# Fitting a nanobody to a DUF1828 protein

The target, a DUF1828 domain-containing protein from Limosilactobacillus: MKPTQELLSSVAQFFNASLQPSTTNADEIVTPLTDFIGDNINIYLSKLSAQQIQLDDDGYTLDNLSLMGIALSDTRKQIVKQICNQYQVTLSDDGVLYVKGSLSNFPLMKLNLTSAMLKIGDLYFTQRARVKNMFVEDVVAELKRSDLGGIPSSFQERTGIEYRYPYVVPQRQTHPLKVVDVINNLTNGIMMQSAFQFNDIRDNAEFDYRQPKFLLIYNDQMASPSKSALQIASDTGITPLPFSSKTAIEQALAE

The starting nanobody: EVQLLESGGGEVQPGGSLRLSCAASGFTFSDSYMSWYRQAPGKQREWVSTIFYKGQTFYAESVKGRFTISRDNAKNTLYLQMSSLRAEDTAVYYCATIDPRRRWDRDDVEEYWGQGTLVTVKP

Backbone model:
């Protein structure tokens, strides 16, 4: 049985064999780590002085998020900043992740920069976490077959916070505005949040013909709403509709 | 940042009354909705009552007619007036809110909770 020290040495030998300069760019270091799209993570070395170096990602991490359609909201910018602070990495105004230090600090600088790049890249999964709720896509596809002209829309409350819904049927003279929310796992907290949003929309908007209708389609194979959730819906004028009840959904949308 | 501090719990006889308070700070109280929850020993936390910023109120069926939720926006304080108390009302009572400045990301519901105040209705 090999001593633990010999096993740890094999890790160092693996990295020594795996880390090498790029064959096409001498300032580029190819790492054995891969990002969320499967590409090798590359870092770039710059000499700042005789004793000081910089490692950076050339903006690759944030560029990849942007290319994959992930906007850096104020919340996501704060998360990036927190991750940078955690790993002692700096984010430039141009979107470059970098770290500066001495030549002797290179192994730690490489570890910190690479760790920050991987953790920030995981913001891709915040949009992908909504893909775990593929139920929303299934419901919207079903609703589009109904030819009711619904589209994704948003509303602002009085504080300027935007509420987005996957399906909204525009108001007509004979038909009210219909706001449809789609929830895969309906909990009391989510029902209360939906009720607050709908109440805020109702109270802060003017409607010419009829009061808006608020429909909440939920995955009844995932969860059944509690008595409390149903009471909240009744008290706020939300119509909860199980997705398995296609006839009830069609009737509610036709009104 | 968000801080919720309950008070007013204690022991009471069946049929008695108590008033719970929740002092709030670290957010714009007047723009939020506020809730009371309770948790009896060995049971899951259950919703009791909610009040919206414009004063609309909601109650669990088990407390309707006996409990009254209210708020004082000038004092940043939430109240729960409890009357006709029964043994099954014995629980730790929590006040709670959701940060109204949360982005439109619907994957998580961020709730903020106080530490709770114990209400005991003696048999």
């Amino acid at each position: 049985m090999k001593p633990t020290q010999e096993l740890l040495s094999s890790v160092a030998q693996f990295f020594n064999a795996s880390l090498q300069p790029s064959t096409t760019n001498a300032d580029e270091i190819v790492t054995p780590l891969t990002d969320f799209i499967g590409d090798n993570i590359n870092i770039y070395l710059s000499k700042l002085s005789a004793q000081q170096i910089q490692l950076d990602d050339d903006g690759y991490t944030l560029d990849n998020l942007s290319l994959m359609g992930i906007a850096l909201s104020d919340t996501r910018k704060q998360i990036v900043k927190q991750i940078c602070n955690q790993y002692q990495v700096t984010l430039s105004d141009d979107g470059v992740l970098y770290v500066k230090g001495s030549l002797s600090n290179f192994p730690l600088m490489k570890l910190n920069l690479t760790s920050a790049m991987l953790k920030i890249g995981d913001l891709y999964f915040t949009q992908r976490a909504r893909v775990k709720n593929m139920f929303v896509e299934d419901v919207v596809a079903e609703l589009k077959r109904s030819d009711l002209g619904g589209i994704p829309s948003s509303f602002q409350e009085r504080t300027g916070i935007e509420y987005r819904y996957p399906y909204v049927v525009p108001q007509r003279q004979t038909h009210p505005l219909k706001v449809v929310d789609v929830i895969n796992n309906l909990t009391n907290g989510i029902m209360m949040q939906s009720a607050f949003q709908f109440n805020d929309i109702r109270d802060n908007a003017e409607f010419d013909y009829r009061q808006p209708k608020f429909l909440l389609i939920y995955n009844d194979q995932m969860a059944s709403p509690s008595k409390s959730a149903l009471q909240i819906a009744s008290d706020t004028g939300i119509t909860p509709l199980p997705f398995s009840s296609k006839t009830a959904i069609e009737q509610a949308l036709a009104e | 940042e968000v801080q919720l501090l309950e008070s007013g719990g204690g022991e009471v006889q069946p049929g008695g009354s108590l008033r719970l308070s929740c002092a709030a700070s670290g957010f714009t109280f007047s723009d939020s909705y506020m809730s009371w929850y309770r948790q009896a020993p060995g049971k899951q936390r259950e919703w009791v009552s909610t009040i919206f910023y414009k004063g609309q109120t909601f109650y669990a069926e088990s407390v309707k007619g006996r409990f009254t939720i209210s708020r004082d926006n000038a004092k940043n304080t939430l109240y729960l007036q409890m009357s006709s108390l029964r043994a099954e009302d014995t629980a730790v009572y929590y006040c709670a809110t959701i940060d109204p400045r949360r982005r439109w990301d619907r994957d998580d519901v961020e709730e903020y909770w106080g530490q709770g105040t114990l209400v005991t209705v003696k048999p």

The nanobody begins on a largely helical site, where target Met192, Ala195 and Phe196 form a hydrophobic patch with polar and charged surroundings. Binder Tyr33 in CDR1 and Thr50, Phe52 and Tyr53 in CDR2 cover the patch, while CDR3 reaches target Arg164 and Asp181. Numbering is sequential along each chain and follows no antibody scheme.

Every structure and effect described here is computed rather than measured. Each mutant is made from, and compared with, the best design so far, called the incumbent.

## The hydrophobic patch and nearby loops

What do Phe52His and Trp104Tyr do to the starting design?

Result: They are predicted to destabilize the complex greatly. Binder Phe52 lies against target Met192, Ala195, Phe196 and Asn199, and binder Trp104 against target Arg164. The mutant cannot be placed reliably. Polar histidine may suit the patch poorly, but the two mutations cannot be judged separately, and neither is kept.

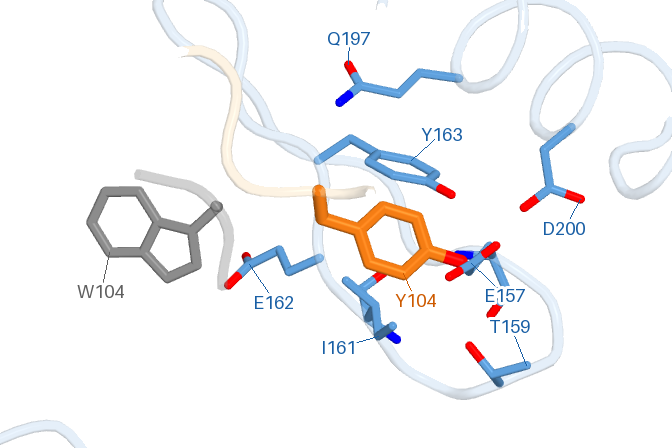
Trp104Tyr laid onto the earlier pose near target Ile161 and Tyr163, with the old side chain gray, the new one orange and target residues blue. Here and below, any dashes link polar atoms that lie close in one sampled model; only those that persist from model to model count as bonds in the text.

How do Phe52Trp and Tyr53Pro affect binding?

Result: Computed binding goes up, and this mutant becomes the incumbent. Binder Trp52 keeps the phenylalanine's partners and adds target Thr236. Proline still meets target Phe196 but gives up tyrosine's contact with target Arg158 and hydrogen bonds to Asp200 and Asn204. Binder Asp31 also loses its salt bridge to target Arg158. The broader indole ring plausibly outweighs these losses, though proline may help by stiffening the loop.

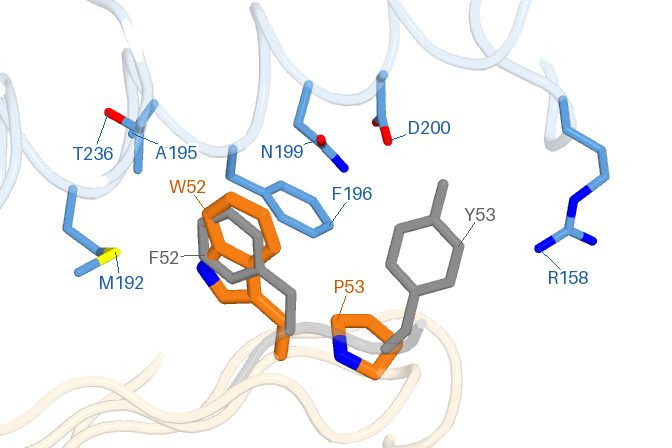
Phe52Trp and Tyr53Pro beside target Met192, Phe196 and Thr236.

What follows from Asp31Thr and Tyr33Arg?

Result: The modelled interaction gets much weaker, so the incumbent stays. Binder Tyr33 rests on target Met192, Gln193 and Phe196 and hydrogen-bonds to the Gln193 backbone. Arginine instead pairs with target Asp63 in a different pose. Binder position 31 loses only glancing contacts, which suggests that charge at the patch is the larger problem.

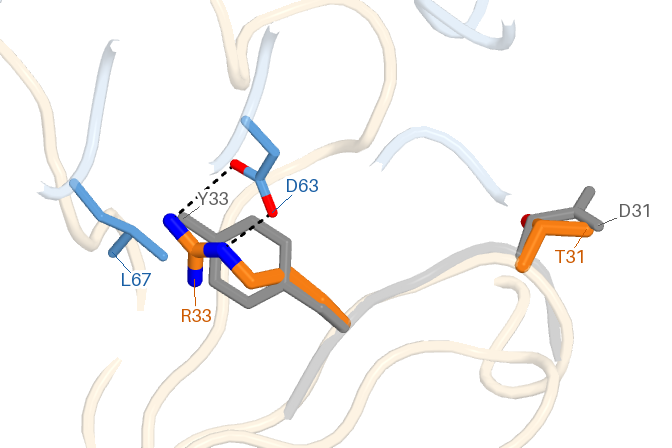
Tyr33Arg and Asp31Thr with target Asp63 and Leu67, the old binder laid onto the new pose.

How does Trp52Val with Val109Tyr fare?

Result: The pair is computed to be highly unfavorable and is dropped. No dependable pose emerges. Valine probably cannot span the surface that tryptophan covers, although tyrosine could also be too bulky where binder Val109 grazes target Gln193.

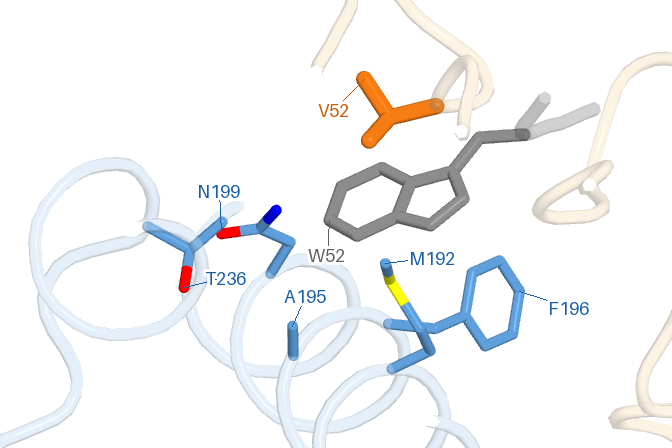
Trp52Val with target Met192, Ala195 and Phe196.

## The patch and its rim

What happens with Tyr59Phe and Arg102Tyr?

Result: Computed binding is essentially unchanged, and the incumbent remains. Neither original residue holds a steady contact. Binder Phe59 makes a backbone hydrogen bond to target Gln231, which needs no particular side chain, and binder Tyr102 only brushes target Gln193.

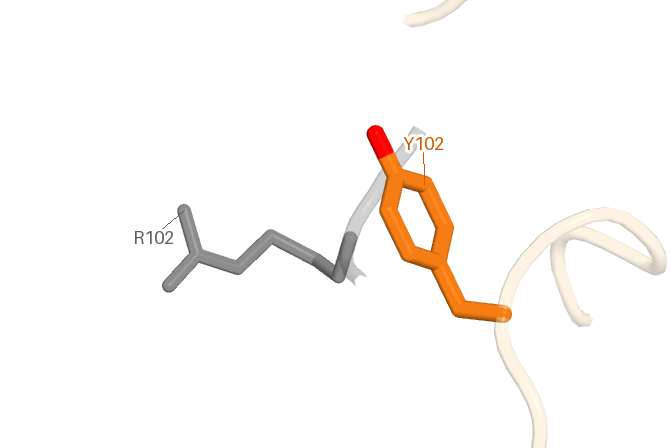
Arg102Tyr, the old binder laid onto the new pose, with no target residue close enough to draw.

What is the effect of Phe58Met and Tyr59Ile?

Result: This mutant is expected to be a much weaker binder and is set aside. Methionine retains phenylalanine's contacts with target Met192 and Thr236 and adds Asp235, while isoleucine's backbone bonds to target Gln231. However, binder Trp52 loses target Met192, and binder Tyr33 no longer packs against target Gln193. Gains at the rim may not repay looser central packing.

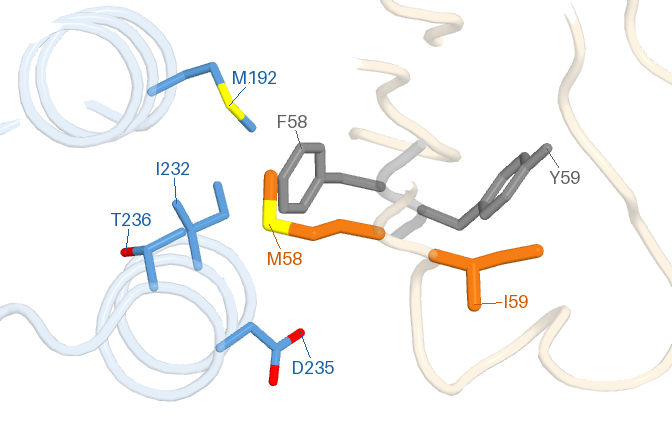
Phe58Met and Tyr59Ile near target Met192, Asp235 and Thr236.

How do Tyr33Ala, Thr50Leu, Phe58Asn and Pro100Ala act together?

Result: Computed binding goes down, and none is kept. In a shifted pose, binder Ala33 scarcely reaches target Met192, and binder Asn58 trades aromatic packing for a hydrogen bond to target Asp235. Leucine adds target Ile232, while binder position 100 moves from target Ile161 to Phe196 and Gln197. These new contacts may partly offset the removal of two aromatic rings.

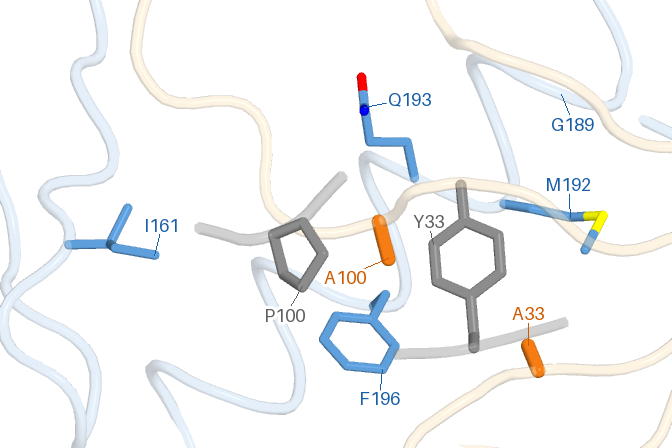
Tyr33Ala and Pro100Ala with target Ile161, Met192 and Phe196.

What do Trp52Thr and Pro53Val do?

Result: They are predicted to destabilize the complex severely, leaving the incumbent in place. Both original residues touch target Phe196, and the mutant has no trustworthy pose. As with valine at binder position 52, a small side chain probably leaves too much of the patch uncovered.

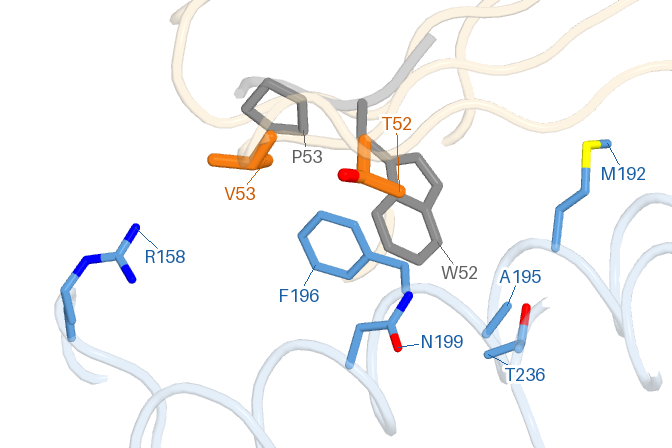
Trp52Thr and Pro53Val beside target Met192, Phe196 and Asn199.

How does a mutant with Asp31Val, Thr50Leu, Trp104Thr and Asp107Thr compare?

Result: Its modelled interaction is far weaker, and it is discarded. Binder positions 31 and 104 have little contact before or after, and binder Thr107 keeps target Lys132 while adding Asn184. Binder Leu50 still touches target Met192, but binder Trp52 and Phe58 both lose it. The larger leucine may displace its neighbours, though no mutation is isolated here.

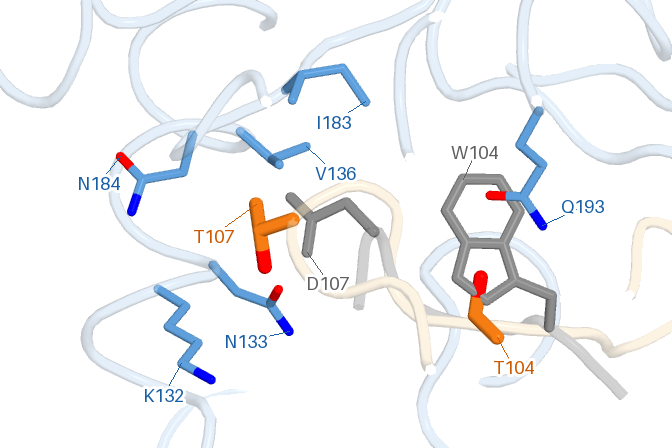
Asp107Thr and Trp104Thr near target Lys132 and Asn184, the old binder laid onto the new pose.

## Around target Met192 and Phe196

What comes of Tyr33Lys and Tyr59Gly?

Result: Computed binding falls sharply, so the incumbent stands. The pose changes, with lysine meeting target Asp63 in place of tyrosine's partners on the patch. The echo of arginine suggests that positive charge suits binder position 33 poorly. Binder position 59 has no steady contact either way, though glycine could loosen the backbone.

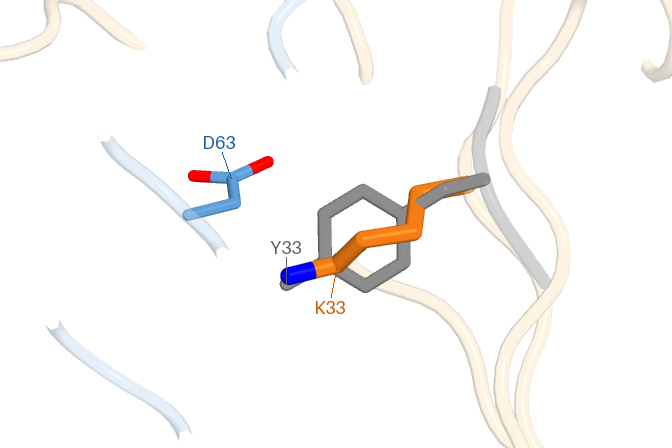
Tyr33Lys with target Asp63, the old binder laid onto the new pose.

What comes of Tyr33Ile and Arg103Thr?

Result: The pair is predicted to stabilize the complex and is carried forward. Isoleucine keeps target Met192 and Phe196 while losing Gln193, so tyrosine's hydrogen bond appears dispensable. Threonine touches target Arg164, whereas the arginine it replaces has no steady partner, and binder Pro100 gains target Phe196. Either mutation could supply the benefit.

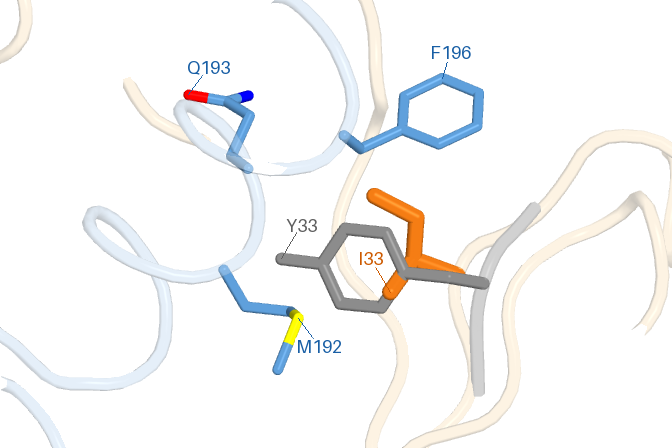
Tyr33Ile with target Met192, Gln193 and Phe196, the old binder laid onto the new pose.

How does the complex respond to Thr50Asp and Pro53Met?

Result: The change is computed to be strongly unfavorable and is not kept. The two positions still touch target Met192 and Phe196, respectively, but binder Trp52 and Phe58 again lose target Met192. A carboxylate beside that hydrophobic side chain is probably costly, and removing proline may relax the loop.

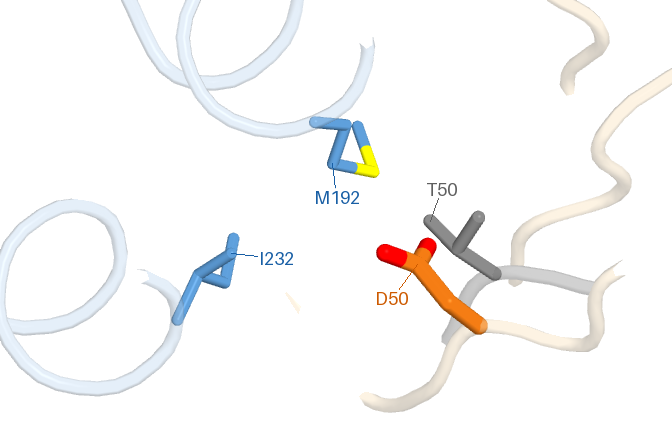
Thr50Asp beside target Met192 and Ile232.

What happens when Trp52Phe accompanies Asp99Gln?

Result: A much weaker binder is expected, and the incumbent holds. The pose shifts, and of tryptophan's partners phenylalanine retains only target Ala195 and Phe196. Binder position 99 loses its backbone hydrogen bond to target Gln193, while binder Thr50 and Phe58 come away from target Met192. Both mutations may contribute.

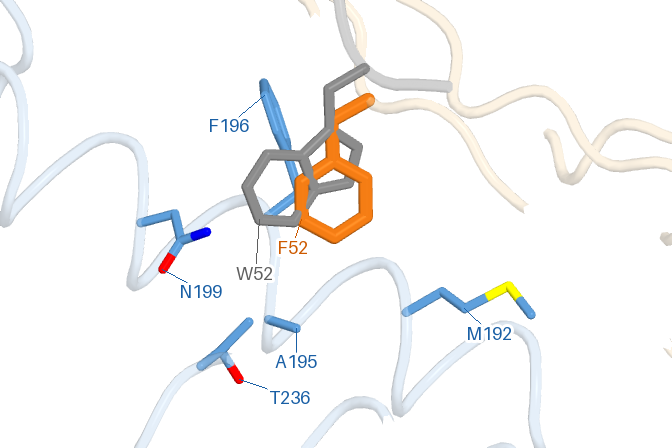
Trp52Phe with target Met192, Ala195, Phe196 and Thr236.

## CDR3 and the charged border

What is the combined effect of Arg102Ser, Trp104Tyr, Arg106Lys and Asp108Tyr?

Result: The modelled interaction gets stronger, making this mutant the incumbent. As the pose shifts, the salt bridge to target Asp181 passes from binder Arg102 to Lys106, which also hydrogen-bonds to the backbone of target Arg164. Binder Ser102 bonds through its backbone to target Gln197, and the previously unengaged binder position 108 meets target Arg128.

Binder position 104 loses target Arg164, Tyr165 and Pro166, but binder Arg101 gains target Phe196 and a salt bridge to target Asp200. The loop as a whole seems to match the surrounding charges better, with no single mutation clearly responsible.

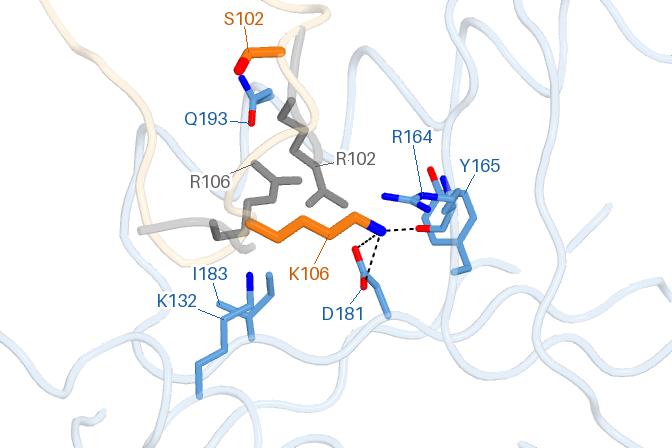
Arg102Ser and Arg106Lys near target Arg164, Asp181 and Gln193, the old binder laid onto the new pose.

How do Phe58Tyr and Arg101Leu fare?

Result: Computed binding goes down, and neither is adopted. Leucine keeps target Ile161 but loses arginine's contact with target Phe196 and its salt bridges to target Glu157 and Asp200. Binder Asp105 also loses its bridge to target Lys132. Tyrosine preserves phenylalanine's contacts and adds target Asp235, so lost charge pairing is the likelier cause.

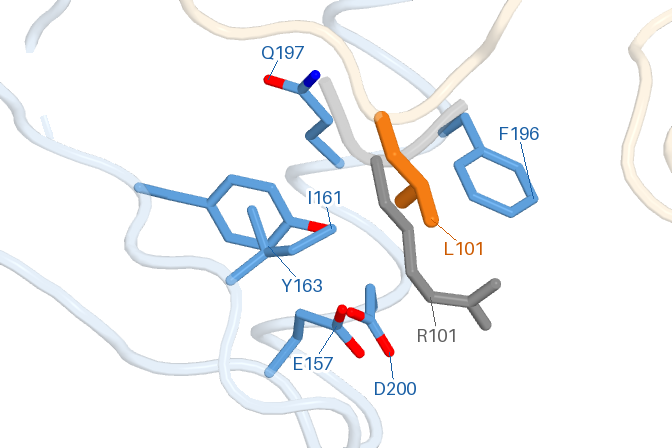
Arg101Leu among target Glu157, Ile161, Phe196 and Asp200.

## The whole interface

The best design carries Tyr33Ile, Phe52Trp, Tyr53Pro, Arg102Ser, Arg103Thr, Trp104Tyr, Arg106Lys and Asp108Tyr, and is expected to bind far more strongly than the start.

Its sequence: EVQLLESGGGEVQPGGSLRLSCAASGFTFSDSIMSWYRQAPGKQREWVSTIWPKGQTFYAESVKGRFTISRDNAKNTLYLQMSSLRAEDTAVYYCATIDPRSTYDKDYVEEYWGQGTLVTVKP

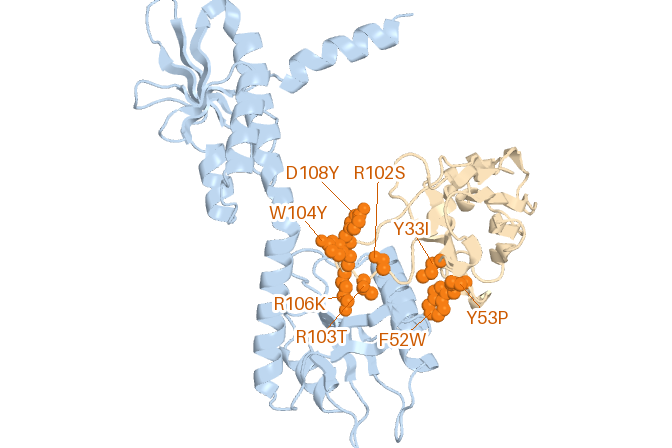
The final complex, target pale blue and binder pale orange, with side chains that differ from the start as orange spheres.

The predictions favor close, uncharged packing around target Met192 and Phe196. On the binder, that means broad tryptophan at 52 with proline beside it, a hydrophobic side chain such as isoleucine at 33, compact threonine at 50 and phenylalanine at 58. At the border they favor complementary charges: binder Arg101 with target Glu157 and Asp200, binder Lys106 with target Asp181, and binder Asp105 with target Arg128 and Lys132.

Because the mutations come in groups, preferences at single positions remain inferences. The predictions argue against small side chains at binder position 52, positive charge at 33, bulk or negative charge at 50, and removing the charge at 101. They also disfavor peripheral contacts gained at the cost of packing around target Met192.